Side-chain swaps in a nanobody designed against a tail collar domain

The nanobody covers a short helical stretch and the C-terminal loop of its target, the tail collar domain from Rivihabitans pingtungensis. All structures and binding effects described here are computed, and none is measured in a laboratory. Residues are numbered sequentially along each chain, not by an antibody scheme.

Target sequence: MEAFIGTIMPWAGNYVPQGWLACDGATYSFMQQSQFQALYAVIGNTYGGSSAAQTFAVPDLRGRVPMGAGNALRPGTVTTLSVGAGTTQLPALAVNYIICYNGLFPMRDD

Starting nanobody sequence: QVQLQESGGGLVQAGGSLRLSCTYSGQTSNVIAFGWFRQAPGKERETVATILKYGTWTQYADAVKGRFTISRDNAKDTVYLEMNSLKPEDTAVYYCASIERTGTIRPKVNWGQGTQVTVSS

A model of the two together, with the target as the first chain:
Amino acid sequence: MEAFIGTIMPWAGNYVPQGWLACDGATYSFMQQSQFQALYAVIGNTYGGSSAAQTFAVPDLRGRVPMGAGNALRPGTVTTLSVGAGTTQLPALAVNYIICYNGLFPMRDD
Amino acid sequence: QVQLQESGGGLVQAGGSLRLSCTYSGQTSNVIAFGWFRQAPGKERETVATILKYGTWTQYADAVKGRFTISRDNAKDTVYLEMNSLKPEDTAVYYCASIERTGTIRPKVNWGQGTQVTVSS
């Protein structure tokens, strides 16, 4: 089973599998690191980097929950959520998130 | 909007070669990739090969690896599919397509009209 390039998933393994990157906000060069060109084509500079510097960044999901994007909250927006009174806490379990750079190009559904 | 036109199809003997061309026009600034697809009678359309608008990255379906080569000439606004060692199983209508980023999760996909490739035994 092959993932589409740009797929993000939670990952419990001890190391990032080949073909995936940690969602840690790191910046990559799509011109000097040709293996990342397709990922750049899919996500662009939505999560950082600069086309002028020939770079892009992966999402930084460390310490964050992903949420649905839309017109009111565009992809790549970092925000905070208010829950109950200001001292209310929610239980959470940290897992790593990874993004696919080597997989199926999303031209069409497969 | 992007318009695509395929050419170069025809009848060829098994083991032969063909070169398909896909000429594109219109507003291409948001195009991120081109692809060749094929559809045999009674089957779903399938991806054959993908090439980015810029850079060197390509991808091929397993069935055509080593036999087909996708390329582009941005100066001529043309994408090519070089098909070698053709088999009867390659008989299909071949479509060129482009995908555009729209700023939403719904990309815009544009399709050509298709060109018939028939491989006889």

The first step changes isoleucine 99 to leucine in the binder's CDR3 loop, where the isoleucine rests against target Met107. The variant comes out ahead in the prediction and becomes the current lead. Leu99 keeps the methionine contact and also reaches target Phe105. Moving the branch point one carbon outward probably lets the same nonpolar volume fit this hydrophobic surface better.

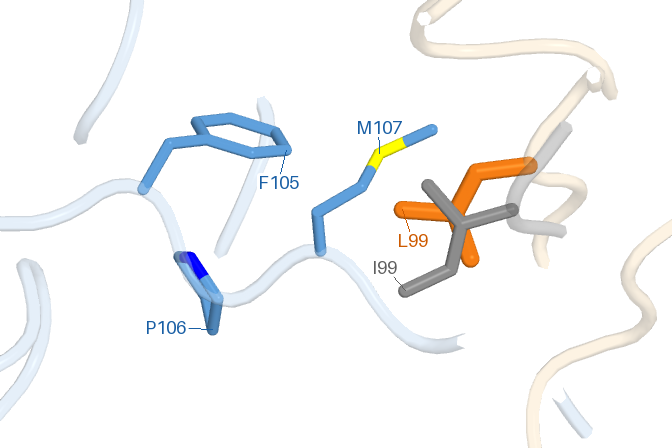
Isoleucine 99 to leucine, with the old side chain in gray, the new one in orange, and target Phe105, Pro106 and Met107 in blue. Here and below, any dashes link polar atoms that lie close in one sampled model; the text goes by what most predictions agree on, which may be fewer bonds.

The next step combines alanine 33 to proline and phenylalanine 34 to methionine in CDR1 with arginine 101 to alanine in CDR3. Ala33 lies against target Phe105, Phe34 grazes target Met107, and Arg101 hydrogen-bonds to the backbone of target Tyr40 and Ala41. The result is a far poorer predicted binder and is dropped. It cannot be placed reliably on the target. Proline may distort the backbone beside Phe105, but the swaps cannot be judged separately.

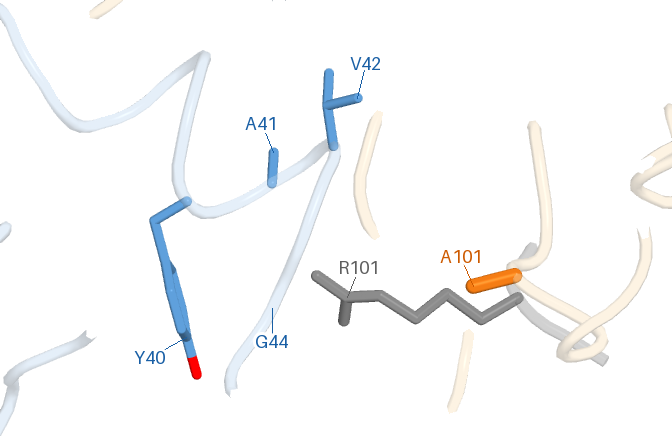
Arginine 101 to alanine, overlaid on the lead's pose, with target Tyr40, Ala41, Val42 and Gly44.

Alanine 33 to arginine, made alone, replaces the methyl group that meets target Phe105. This design falls far behind in the prediction, and the alanine stays. No dependable binding arrangement emerges, plausibly because a long, charged side chain cannot fit against the aromatic ring.

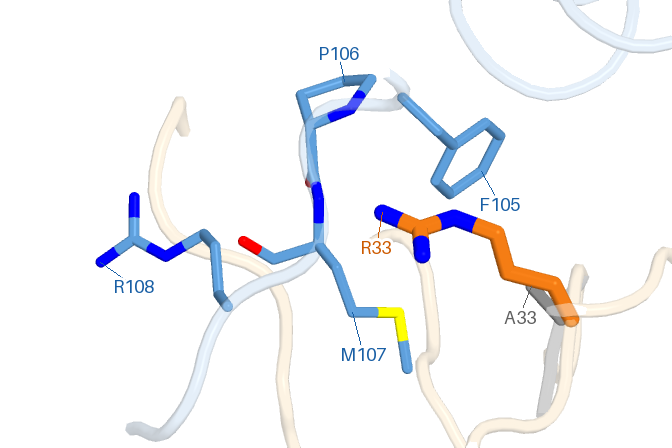
Alanine 33 to arginine, overlaid on the lead's pose, with target Phe105 through Arg108.

In CDR3, proline 107 to glutamate alters a residue that sits against target Arg108. The variant is a poorer predicted binder and is not kept. Despite their opposite charges, Glu107 only brushes the arginine and forms no salt bridge. The swap appears to give up the ring's packing for little in return.

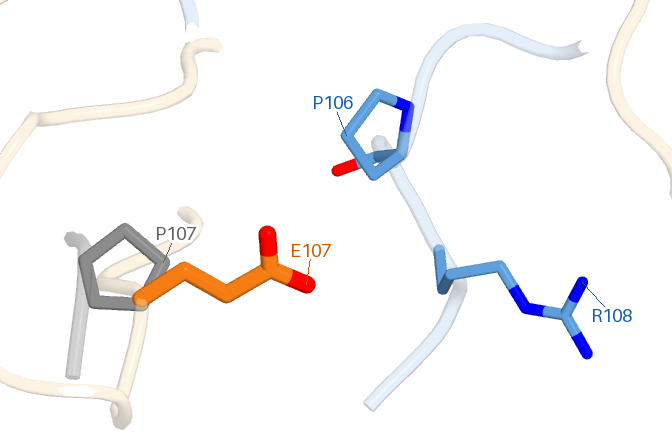
Proline 107 to glutamate, beside target Pro106 and Arg108.

Phenylalanine 34 to tryptophan enlarges a CDR1 residue in marginal contact with target Met107. The prediction is essentially unchanged, so the current lead stands. Tryptophan makes the same faint contact, suggesting that its extra bulk does not face the target.

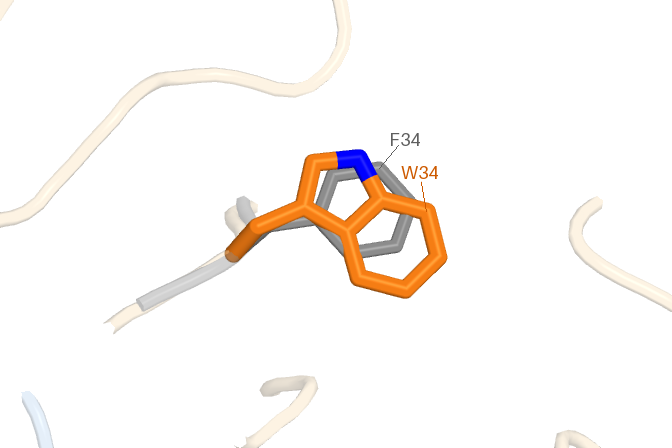
Phenylalanine 34 to tryptophan, with no target residue near enough to be drawn.

Phenylalanine 34 to valine instead shrinks that residue at the fringe of target Met107. It comes out about level in the prediction and is not adopted. Valine also just skims the methionine, so side-chain size here seems to matter little to the interface.

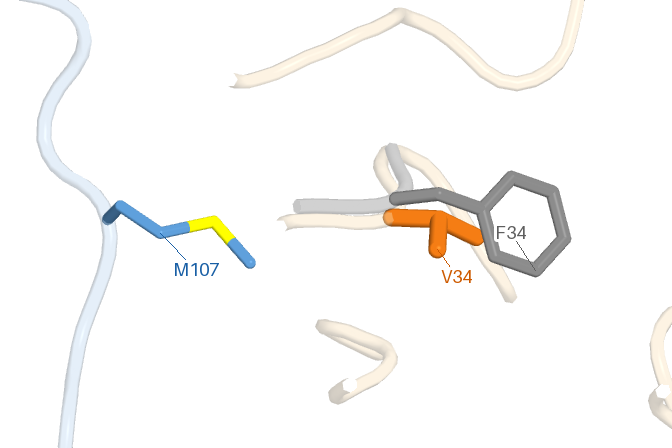
Phenylalanine 34 to valine, near target Met107.

The following step changes valine 109 to asparagine in CDR3, where the valine leans on target Arg108 and Asp110. Predicted binding stays about the same, and the current lead is retained. Asn109 preserves those contacts and adds a hydrogen bond to the Arg108 backbone. That bond may only repay the cost of taking water away from the polar groups.

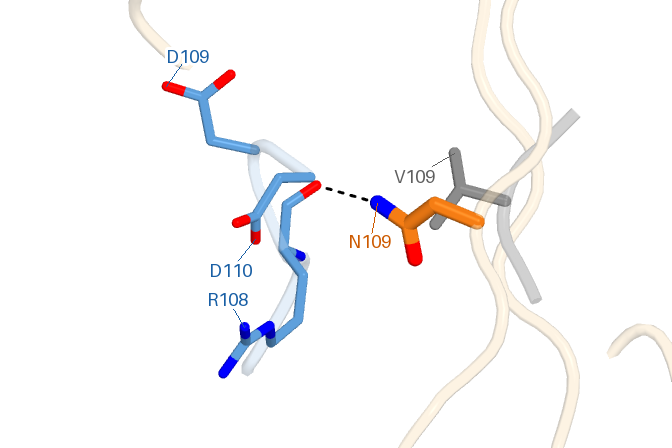
Valine 109 to asparagine, with target Arg108, Asp109 and Asp110.

Isoleucine 32 to valine, threonine 56 to lysine and arginine 101 to phenylalanine are made together, one in each CDR. Ile32 lightly touches target Ala41, the Thr56 backbone hydrogen-bonds to target Gln37, and Arg101 bonds to the backbone of target Tyr40 and Ala41. The combination lands far behind in the prediction and is discarded. Val32 rests on Ala41 and Lys56 keeps the backbone bond, but Phe101 loses the arginine's bonds and merely grazes target Val42 and Thr46. Elsewhere, binder Thr50 gains contact with target Met107, while binder Trp57 loses its backbone bond to Gln37. The binder may sit differently along the helix, though no single swap can be blamed.

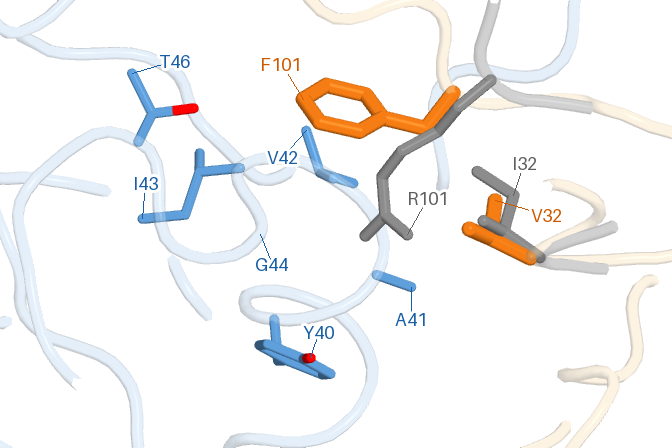
Arginine 101 to phenylalanine and isoleucine 32 to valine, with target Tyr40 through Gly44 and Thr46.

Another step joins leucine 52 to proline in CDR2 with leucine 99 to phenylalanine and arginine 106 to aspartate in CDR3. Leu52 contacts target Gln37, Ala38 and Phe105, Leu99 contacts target Phe105 and Met107, and Arg106 has no consistent partner. A much poorer predicted binder results, and none of the swaps is kept. Its position on the target is uncertain. Proline could disturb CDR2 and phenylalanine could crowd the hydrophobic patch, but neither effect is isolated.

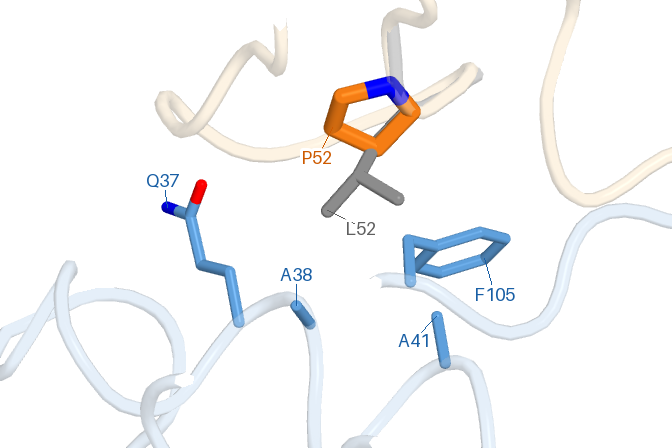
Leucine 52 to proline, overlaid on the lead's pose, with target Gln37, Ala38, Ala41 and Phe105.

Tryptophan 57 to tyrosine exchanges aromatic residues in CDR2. The tryptophan lies across target Ile5, Ala38 and Phe105, and its backbone hydrogen-bonds to target Gln37. The prediction puts the variant far behind, so Trp57 remains. Tyr57 touches the same nonpolar residues and bonds to the backbone of target Gly103, but the Gln37 bond is gone. The larger indole probably fills this space better and holds the CDR2 backbone against the helix.

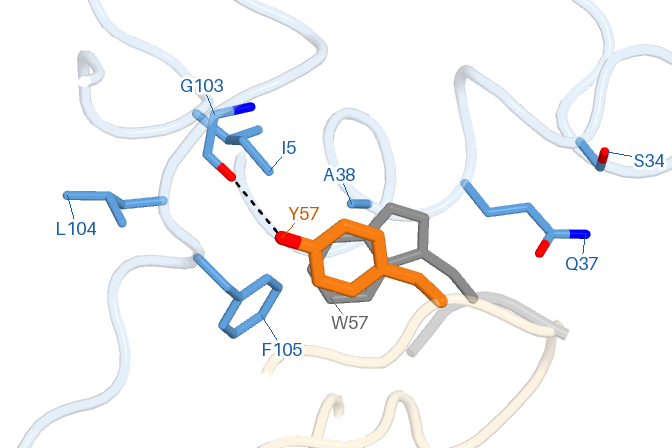
Tryptophan 57 to tyrosine, among target residues including Ile5, Gln37, Ala38, Gly103 and Phe105.

Threonine 50 to serine removes a methyl group from a CDR2 residue that abuts target Phe105. The variant is a far poorer predicted binder and is set aside. With no trustworthy model of the complex, the cause is unclear, although the methyl may supply close packing beside the ring.

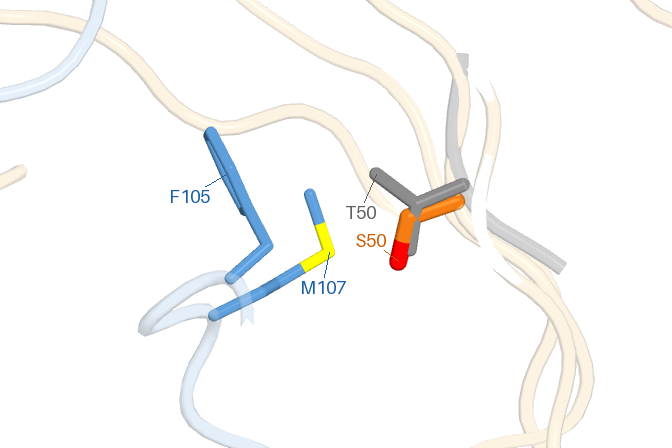
Threonine 50 to serine, with target Phe105 and Met107.

Also in CDR2, glutamine 59 to tyrosine replaces a side chain that hydrogen-bonds to the backbone of target Gly103 and Phe105 and touches target Leu104. This swap comes out far behind in the prediction and is rejected. The binder has no well-defined placement. Glutamine's amide can donate and accept hydrogen bonds through separate atoms, a geometry that the bulkier tyrosine is unlikely to reproduce.

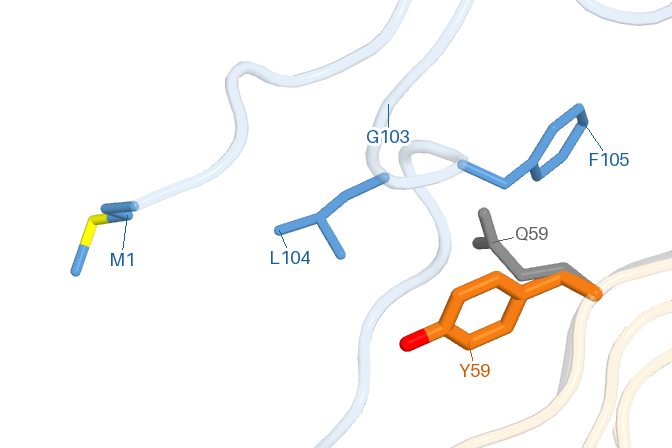
Glutamine 59 to tyrosine, with target Met1, Gly103, Leu104 and Phe105.

Leucine 52 to valine shortens the CDR2 side chain that meets target Gln37, Ala38 and Phe105. The design is a better predicted binder and becomes the current lead, carrying Leu99 with it. Val52 still contacts Gln37 and Ala38, but neither it nor binder Leu99 now rests on Phe105. The contacts alone do not explain the gain. A compact, beta-branched residue may suit the local strand or let its neighbors settle better.

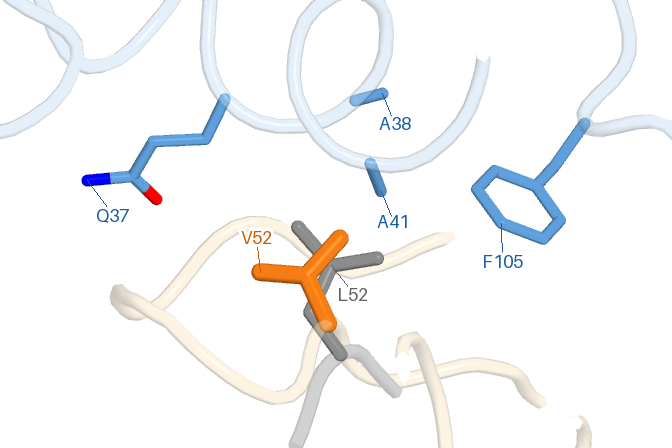
Leucine 52 to valine, with target Gln37, Ala38, Ala41 and Phe105.

A step within CDR3 combines arginine 101 to leucine, proline 107 to alanine and valine 109 to serine. In the current lead, Arg101 only skims target Gly44, while Pro107 and Val109 lie against target Arg108. The variant comes out ahead in the prediction, and all three swaps are carried forward. Leu101 has no steady partner, the Ala107 backbone hydrogen-bonds to Arg108, and Ser109 bonds to that arginine's backbone. Binder Arg45, in the framework, gains packing and a salt bridge with target Asp109, and binder Thr50 reaches target Met107. The backbone bond from binder Gly103 to target Arg74 is lost. Replacing proline frees a backbone NH and may help CDR3 align with the target's tail. Glutamate at that position did not help, however, so the credit belongs to the combination.

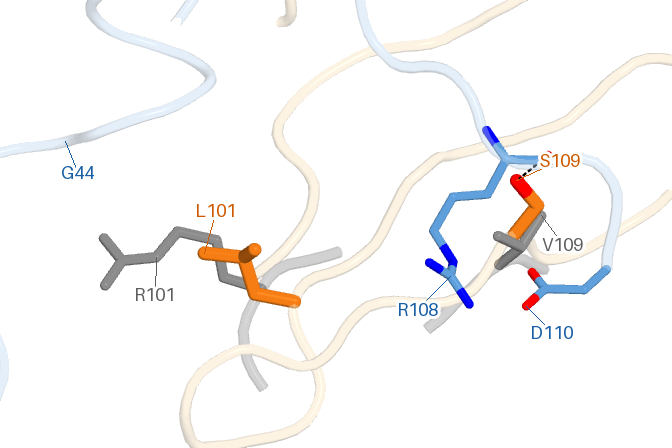
Valine 109 to serine and arginine 101 to leucine, with target Gly44, Arg108 and Asp110.

Phenylalanine 34 to tryptophan is then tried on this lead, where the phenylalanine still brushes target Met107. The two designs are about even in the prediction, and Phe34 stays. Trp34 remains at the margin of the interface, and a new contact between binder Tyr54 and target Phe30 brings no evident benefit.

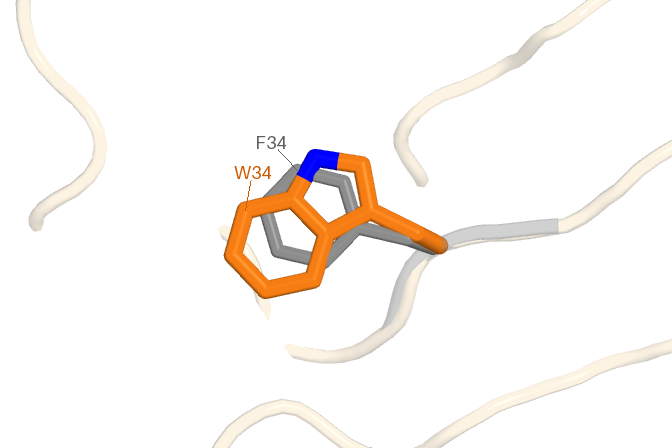
Phenylalanine 34 to tryptophan, with no target residue within drawing distance.

Glycine 55 to proline changes a CDR2 residue in glancing contact with target Met31 and Gln37. The variant is a much poorer predicted binder and is not retained. No reliable bound arrangement is found. Glycine allows backbone angles that proline cannot adopt, so the swap may reshape the turn that positions binder Thr56 and Trp57.

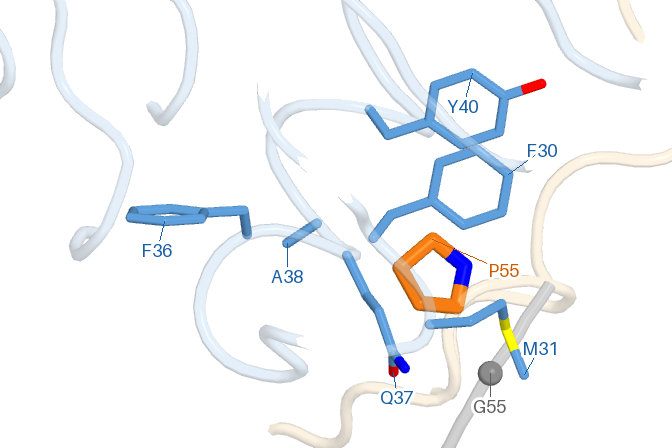
Glycine 55 to proline, overlaid on the lead's pose, with target residues including Phe30, Met31 and Gln37.

Threonine 50 to phenylalanine puts an aromatic ring where the CDR2 threonine touches target Phe105 and Met107. It comes out far behind in the prediction, leaving the current lead in place. Phe50 contacts the same residues, but binder Arg45 loses its packing against target Asp109. The ring may wedge the surfaces apart. Together with the serine result, this suggests a space closely matched to threonine.

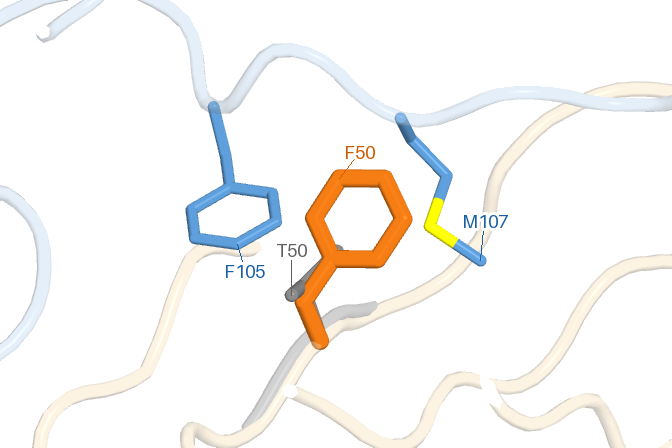
Threonine 50 to phenylalanine, with target Phe105 and Met107.

The best design overall carries Val52, Leu99, Leu101, Ala107 and Ser109. It is a far better predicted binder than the starting nanobody, and its interface is modelled with confidence.

Final nanobody sequence: QVQLQESGGGLVQAGGSLRLSCTYSGQTSNVIAFGWFRQAPGKERETVATIVKYGTWTQYADAVKGRFTISRDNAKDTVYLEMNSLKPEDTAVYYCASLELTGTIRAKSNWGQGTQVTVSS

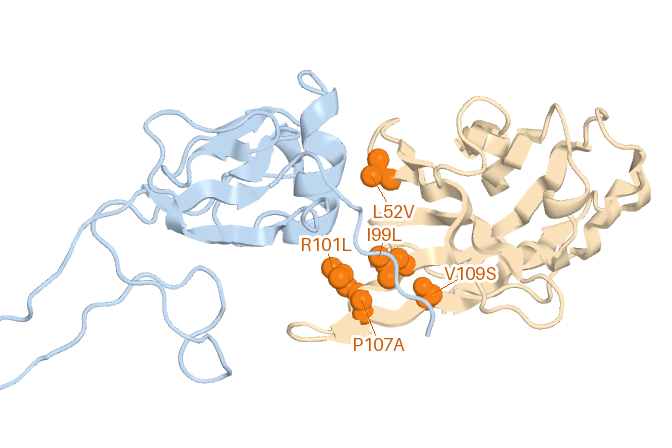
The whole final complex, with the target in pale blue, the binder in pale orange, and side chains that differ from the start as orange spheres.

The predictions favor a binder that fits closely around target Phe105 and Met107, using a small alanine at position 33, phenylalanine at 37, threonine at 50 and leucine at 99. Against target Gln37 and Ala38, they favor a compact valine at binder position 52 and tryptophan at 57, with backbone hydrogen bonds from positions 56 and 57. Binder Gln59 supplies an amide for the backbone of target Gly103 and Phe105. At the target's charged tail, the favored arrangement has binder Ala107 and Ser109 hydrogen-bonding with target Arg108, and binder Arg45 pairing with target Asp109. The support for those small residues comes only as a set with binder Leu101.

In the binder, the predictions argue against arginine at 33, a smaller or much larger residue at 50, proline at 55, tyrosine at 57 or 59, and glutamate at 107. Position 34 accepts larger and smaller hydrophobic residues without benefit. Across this surface, predicted binding appears to depend more on side-chain fit and backbone geometry than on added bulk or extra contacts.